# A nanobody against a WD40 repeat-like protein

The nanobody covered a loop-rich surface of a WD40 repeat-like protein from Rhizoctonia solani, where aromatic rings lay among serines, asparagines and aspartates. Nothing was assayed: all structures and effects on binding were model predictions.

Target sequence: MVVHEGHTDTINSVTFSPDGKSVVSGSDDNTVRMWNANSSSPIGEPLEGHSSYVQSVSYSPLGNLIASGSWDNTIRLWDPSTGQQSGDILKGDHTFFSVAFAPDAKLIASGGGSSYSPTGSAVQLWDVQTRKAALILT

Starting nanobody: QVQLVESGGGLVQSGDSLRLSCTASGRTSDIAFMGWYRQAPGKRRELVADIFKNGSLLYADSVKGRFTISRDNTKDTVYLQMNSLKPEDTAVYYCNARTRIELYDYWGKGTQVTVSS

Co-folded model of the target and the binder:
Amino acid sequence: MVVHEGHTDTINSVTFSPDGKSVVSGSDDNTVRMWNANSSSPIGEPLEGHSSYVQSVSYSPLGNLIASGSWDNTIRLWDPSTGQQSGDILKGDHTFFSVAFAPDAKLIASGGGSSYSPTGSAVQLWDVQTRKAALILT
Amino acid sequence: QVQLVESGGGLVQSGDSLRLSCTASGRTSDIAFMGWYRQAPGKRRELVADIFKNGSLLYADSVKGRFTISRDNTKDTVYLQMNSLKPEDTAVYYCNARTRIELYDYWGKGTQVTVSS
């Protein structure tokens, strides 16, 4: 199998859209990319904005948003239909190693990685509509 | 497995510049980023700047436009050029290296920066 070389560095995370027709990926090249699941061709341009490695991606169960967690201490939300960042950046004080939408798409859960930051080992919940932290679970 | 040695701190006046350096030695191949954190008395240690293996840069908002992180050609030495220093920048500055596979933070002993008004 020929590896598609759209990303220029390690791919850390992949996931399907809820309808199974696309795949989204996050990479050490600081981008999120979208792919057609059947043809393996890219969908649109790379999603740029993160200033360091993209560690984790998640697709909203509604199909309307992609979330990405990064070593730049942010979670970003993207509109898959436009390829543009959607709304405000979710800012933290630690690397976001894992992000996941709740099944009803109203919350994002995030897990961090820092031996330094008190919230880096905590689960945080974020309200998708307001883009604000809703709860920190320690 | 990684040792970090800082230099360049000191006492300066408001508006002055300083340049800090930090050299990593040991098993440096797994380092994902090197950078600088600072801690003022009674405060938590906070990010100042990171430079990632892929060249990406991350700065705290409080230092953007005033501080610049860079590295030498070997990528084992990082520099922090601190311009337009303010009394609020007074802190111990720690070099930090974070590994990718281990996910472990290595810290230098710190270097004091004091900015008088």

Numbering runs sequentially along each chain rather than by an antibody scheme. Residues belong to the nanobody unless assigned to the target. Each round mutated the template, the best design up to that point.

## Round 1: L103F, D105E

In CDR3, L103 lay against target W71 and F97, and D105 hydrogen-bonded to target S115. The predicted affinity conferred by L103F and D105E trailed that of the template, which was kept. F103 met the same rings and E105 added contact with target S114, so the contacts did not explain the loss.

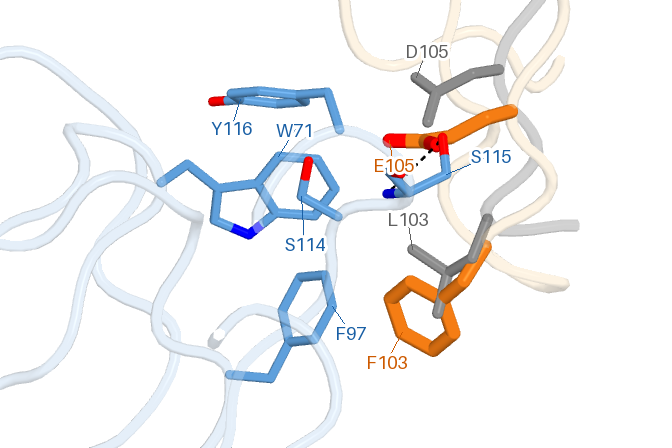
D105E and L103F near target W71, F97 and S115, with old side chains gray, new ones orange and target residues blue. These views use one predicted model apiece and draw its polar contacts as dashes; only those that persist from model to model count as bonds in the text.

## Round 2: F33W, F52Y, N54H

F33 in CDR1 touched target W71. In CDR2, F52 rested on target S52, Y53 and W71, while N54 touched target Y53 and hydrogen-bonded to target N30 and the D28 backbone. Checked in silico, the mutations looked like a severe downgrade. No reliable binding pose emerged, perhaps because the larger side chains crowded a close fit.

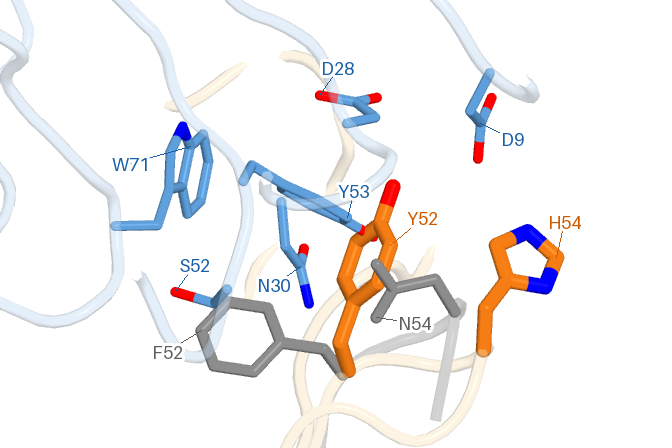
N54H and F52Y, laid onto the template's pose, near target D28, N30, Y53 and W71.

## Round 3: A32N, F52W

A32 in CDR1 and F52 both leaned on target W71. Of the template and the A32N/F52W variant, the better predicted binder was the template, by far. The variant could not be placed with confidence, possibly for lack of room beside that tryptophan.

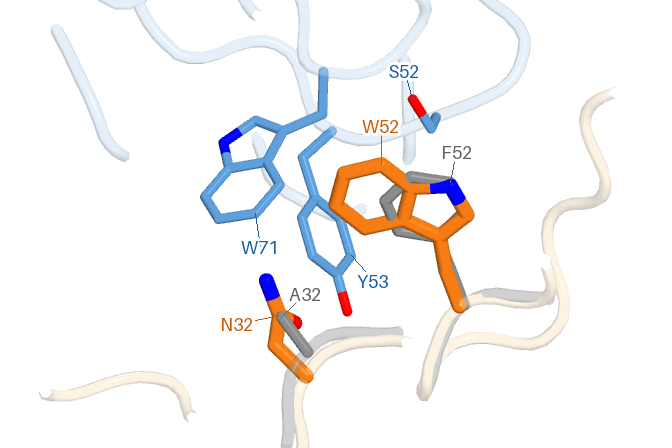
F52W and A32N, overlaid on the template's pose, with target S52, Y53 and W71.

## Round 4: A32Y, N54F, S56N, R98F

A32 touched target W71, and N54 and S56 in CDR2 both hydrogen-bonded to target N30. R98 in CDR3 lay along target W71 and F97 and bonded to the target's G113 backbone. With these mutations introduced, the computed verdict was heavy impairment, with no dependable pose. Phenylalanine cannot supply the side-chain hydrogen bonds of N54 or R98, which may have contributed.

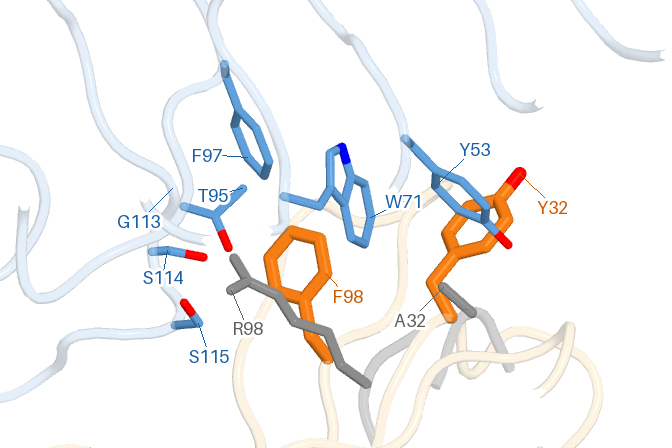
R98F and A32Y with target Y53, W71, F97 and G113.

## Round 5: A32G, D105E

A32's methyl group met target W71, and D105 bonded to target S115. For predicted binding, A32G with D105E was detrimental. G32 made a backbone hydrogen bond to target Y53, and E105 held target S115. In the framework, R45 gained a bond to target Y116 as Y37 lost contact with it. Lost packing may have outweighed the new bonds.

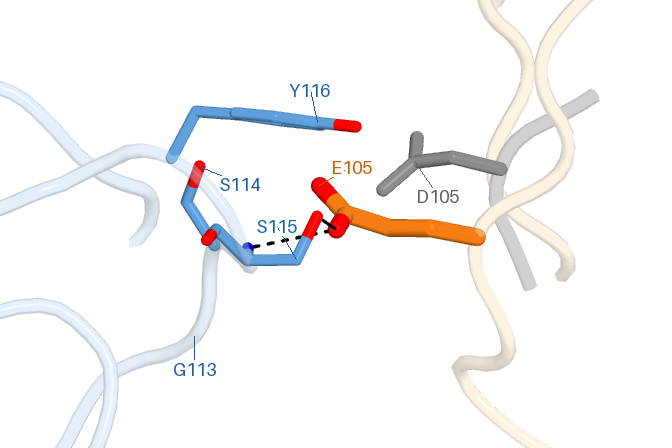
D105E beside target S114, S115 and Y116.

## Round 6: M34I, L103F

M34 in CDR1 had no lasting contact with the target, while L103 sat against target W71 and F97. In comparison to the template, the binder carrying M34I and L103F showed a gain in predicted affinity and replaced it.

I34 also stayed out of contact, but F103 spread across target W71, T95, F97 and G113, and R98 moved its hydrogen bond from target G113 to T95. A broad ring plausibly filled this aromatic patch better than leucine. Since L103F had also been in round 1, its accompanying mutation seemed to matter.

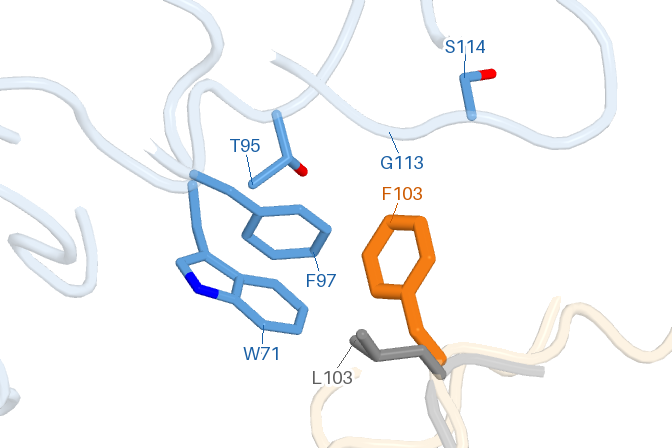
L103F among target W71, T95, F97 and G113.

## Round 7: A32G, N54D, L58Y, R100I

A32 touched target W71, N54 bonded to target D28 and N30, and L58 in CDR2 rested on target D72. R100 in CDR3 formed a salt bridge with target D28, hydrogen-bonded to target N12 and Q55, and lay against target Y53 and W71. The modelled affinity conferred by the mutations fell far below the template's, and no pose was convincing. Removing a positive charge and adding a negative one near target D28 was a likely cause.

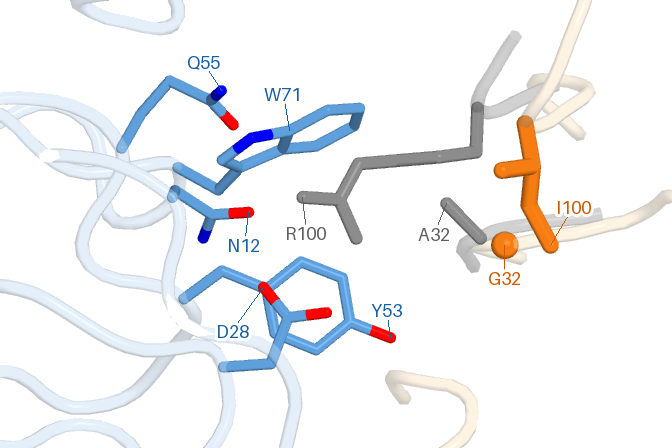
R100I and A32G, laid onto the template's pose, near target D28, Y53 and W71.

## Round 8: N54L, R98K, R100E, D105P

N54, R98, R100 and D105 made polar contacts with target N30, T95, D28 and S115, respectively. Checked computationally, their replacement looked like a major downgrade. The pose was uncertain. Glutamate at 100 would be expected to repel target D28, while leucine and proline offered no polar side chains.

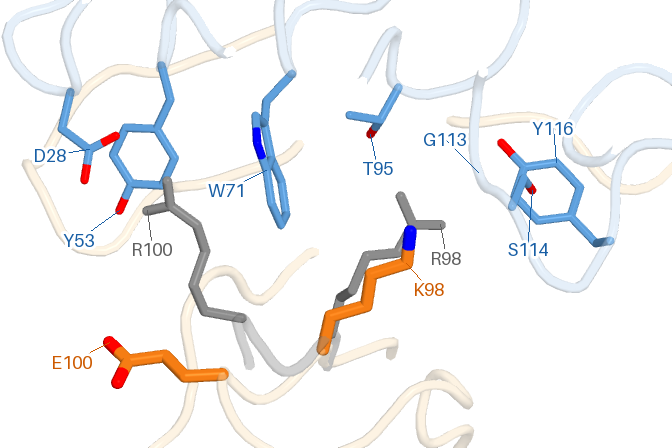
R100E and R98K, overlaid on the template's pose, with target D28, W71 and T95.

## Round 9: N54Y, L58I, F103Y

N54 bonded to target D28 and N30, L58 touched target D72, and F103 covered target W71 and F97. Of the two designs, the template was much the better predicted binder. The variant found no trustworthy pose, like every earlier variant lacking N54, which suggested that this small amide was hard to replace.

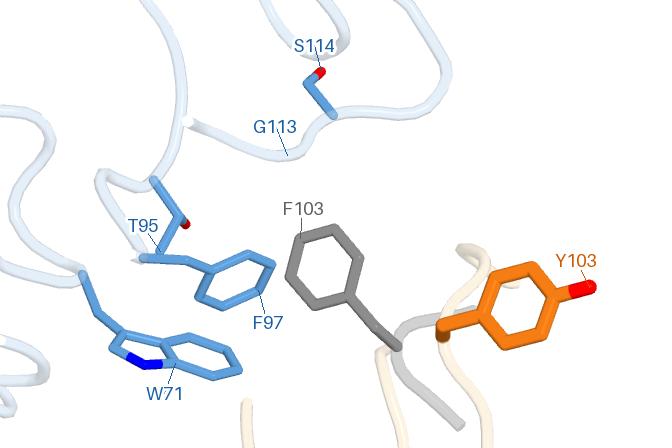
F103Y, laid onto the template's pose, near target W71, T95 and F97.

## Round 10: R98L, D105S

R98 lay on target W71 and bonded to target T95, while D105 bonded to target S115. With R98L and D105S introduced, the predicted verdict was impairment. L98 kept only the tryptophan contact, and S105 hardly reached target S115. Framework R44 lost a salt bridge to target D93, and S56 a bond to the target's S51 backbone. The shorter side chains probably left polar partners unserved.

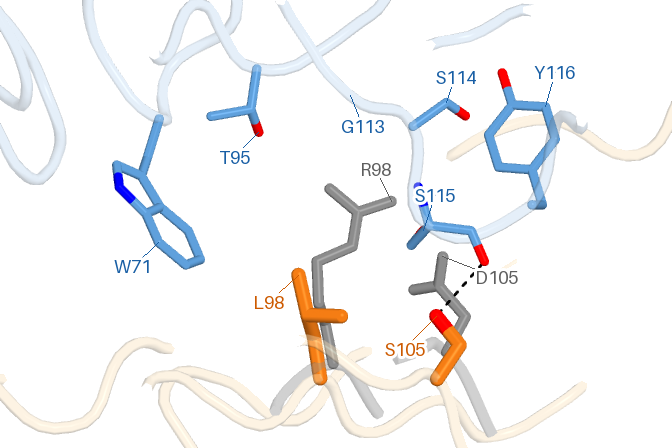
R98L and D105S with target W71, T95 and S115.

## Round 11: K53R, R100K, Y104E

K53 in CDR2 grazed target Y53, R100 paired with target D28, and Y104 in CDR3 made no steady contact. For modelled binding, the mutations were about neutral, and the template stayed. R53 and E104 remained peripheral, and R44 lost its bridge to target D93. K100 gave up the bonds to target N12 and Q55 but retained the salt bridge and aromatic packing, apparently the more important contacts.

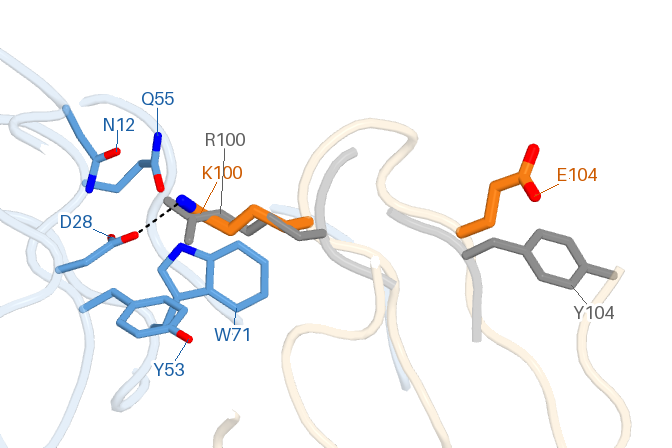
R100K and Y104E, with target N12, D28, Y53, Q55 and W71.

## Round 12: F33Y, N54D, R100H

F33 touched target W71, while N54 and R100 both engaged target D28. Compared with the template, the variant showed a large loss of predicted affinity and no credible pose. Histidine is short and mostly uncharged, so it probably could not sustain the salt bridge, and D54 brought a like charge toward target D28.

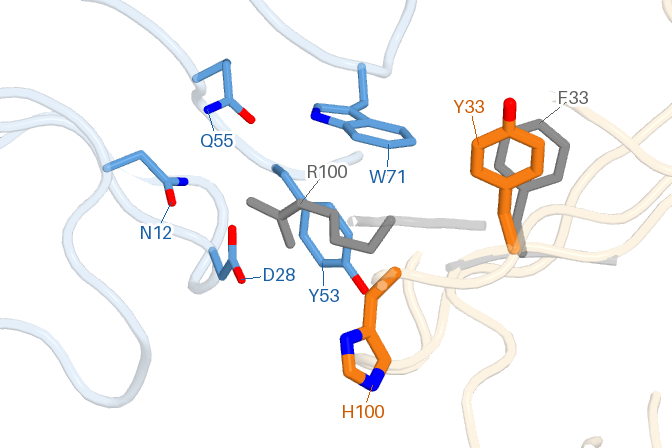
R100H and F33Y, overlaid on the template's pose, near target D28, Y53 and W71.

## Round 13: F33K, R100K, Y104E, D105E

F33 rested on target W71, R100 paired with target D28, Y104 had no regular partner, and D105 bonded to target S115. The predicted affinity conferred by these mutations exceeded that of the template, and all were carried forward.

K33 still lay on target W71, K100 held target D28 and N12, E104 stayed out of contact, and E105 bonded to target S115. A32 gained a backbone bond to target Y53, and R98 returned from target T95 to F97 and G113. Lysine can suit a tryptophan face through its methylene chain and positive charge. The contrast with round 11 pointed toward F33K or D105E, without isolating either.

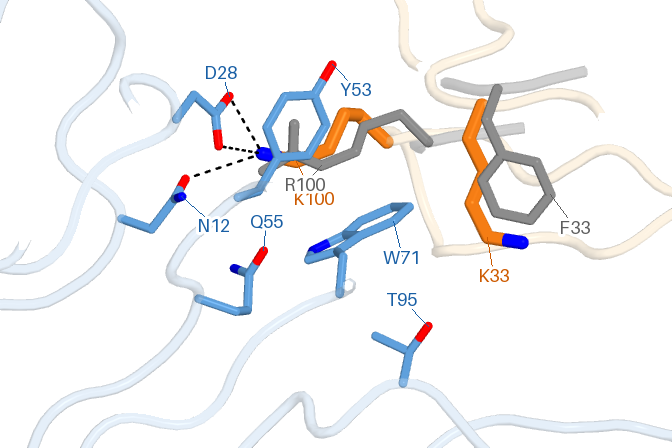
R100K and F33K with target N12, D28, Y53 and W71.

## Round 14: I31L, A32G, K53R

I31 in CDR1 had no steady contact, A32 touched target W71 and bonded to target Y53, and K53 only brushed that tyrosine. Checked in silico, the mutations looked like an upgrade, and the variant became the template.

L31 stayed out of contact, and S56 lost its packing on target S52. G32 left target W71, but both G32 and R53 made backbone hydrogen bonds to target Y53. The loops may have settled better around the tyrosine, although round 5 suggested that A32G depended on its context.

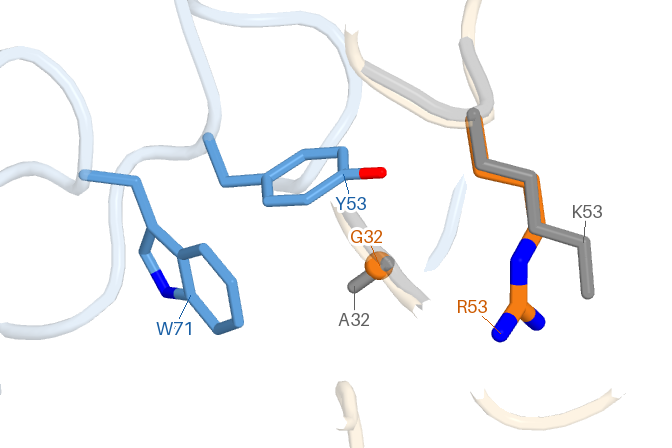
A32G and K53R beside target Y53 and W71.

## Round 15: R53V, L57K, L58N, F103L

In CDR2, R53 made a backbone bond to target Y53, L57 skimmed target S51, and L58 rested on target D72. F103 now covered target Q55, W71 and F97. Of the template and the variant, the template was by far the better predicted binder. V53 lost the bond, K57 stayed marginal, N58 exchanged target D72 for a bond to target S51, and L103 no longer reached target Q55. The new bond apparently could not repay these losses.

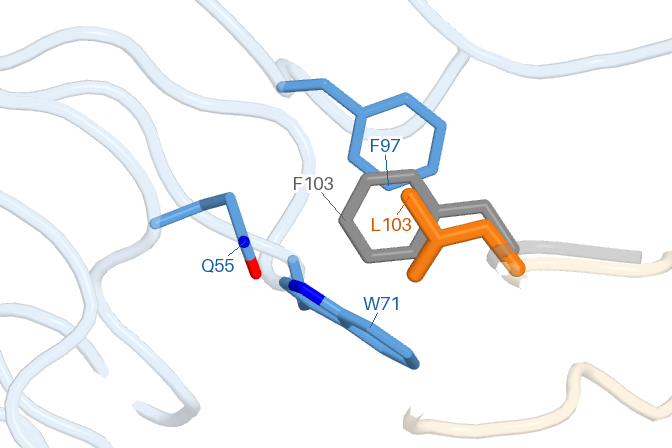
F103L with target Q55, W71 and F97.

## Round 16: F52L, L58A, R98K, F103L

F52, R98 and F103 all pressed on target W71, and L58 on target D72. With the mutations introduced, the computed verdict was severe impairment. L52 lost target W71, A58 lost steady contact, K98 lost target F97, and L103 lost target Q55. Although K33 gained a bond to the target's W71 backbone, the smaller side chains probably left the surface poorly covered.

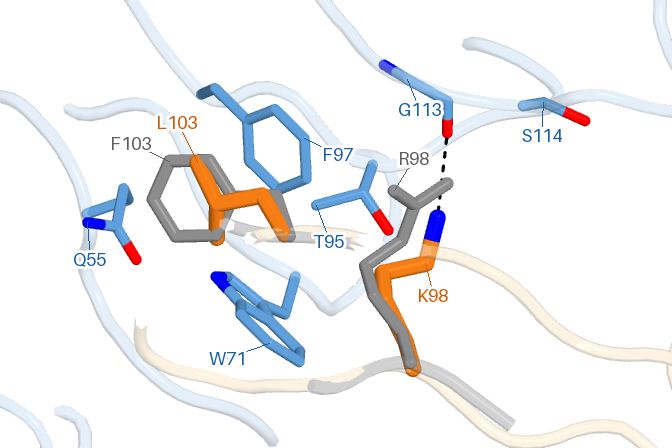
R98K and F103L with target Q55, W71, F97 and G113.

## Round 17: K33F, K100R, F103Y, E105D

K33 touched target W71, K100 paired with target D28, F103 covered target Q55, W71 and F97, and E105 by now only grazed target S114 and S115. For predicted binding, the mutations were strongly detrimental. F33 and D105 resembled their predecessors in contacts, R100 and Y103 both bonded to target Q55, and R98 left target F97 while bonding to target T95. Burying the tyrosine hydroxyl may have been costly, but the contacts did not account for so large a loss.

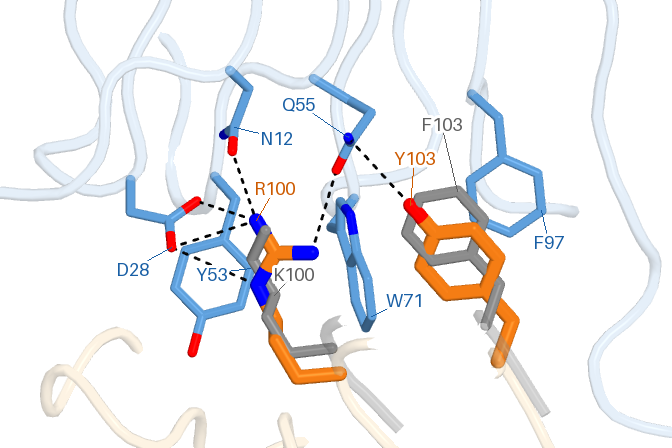
K100R and F103Y with target D28, Q55, W71 and F97.

## The final design and the target's preferences

The best design came from round 14. It combined I31L, A32G, F33K, M34I, K53R, R100K, L103F, Y104E and D105E, had a confidently modelled interface, and was predicted to bind far better than the starting nanobody.

Final sequence: QVQLVESGGGLVQSGDSLRLSCTASGRTSDLGKIGWYRQAPGKRRELVADIFRNGSLLYADSVKGRFTISRDNTKDTVYLQMNSLKPEDTAVYYCNARTKIEFEEYWGKGTQVTVSS

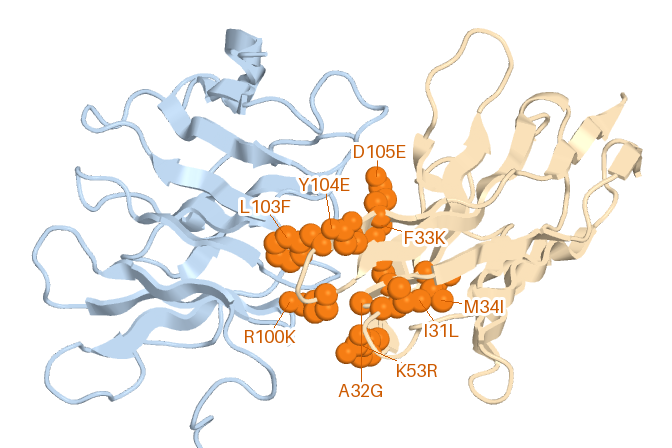
The final complex, with the target pale blue, the nanobody pale orange and side chains that differ from the start as orange spheres.

Because mutations always came in groups, preferences at single positions remained inferences. The predictions favored surrounding target W71 with phenylalanines at 52 and 103 and long, positive side chains at 33, 98 and 100. Position 100 appeared to need lysine or arginine to pair with target D28. Along the polar edge, they favored the small amide of N54 and the hydroxyl of S56 facing target N30, with L58 on target D72 and backbone bonds from positions 32 and 53 to target Y53. Framework Y37, R45 and W107 covered target Y116, and R44 paired with target D93.

The predictions disfavored combinations that replaced N54, R98 or L58, changed the size of F52, put tyrosine at 103, or removed the positive charge at 100.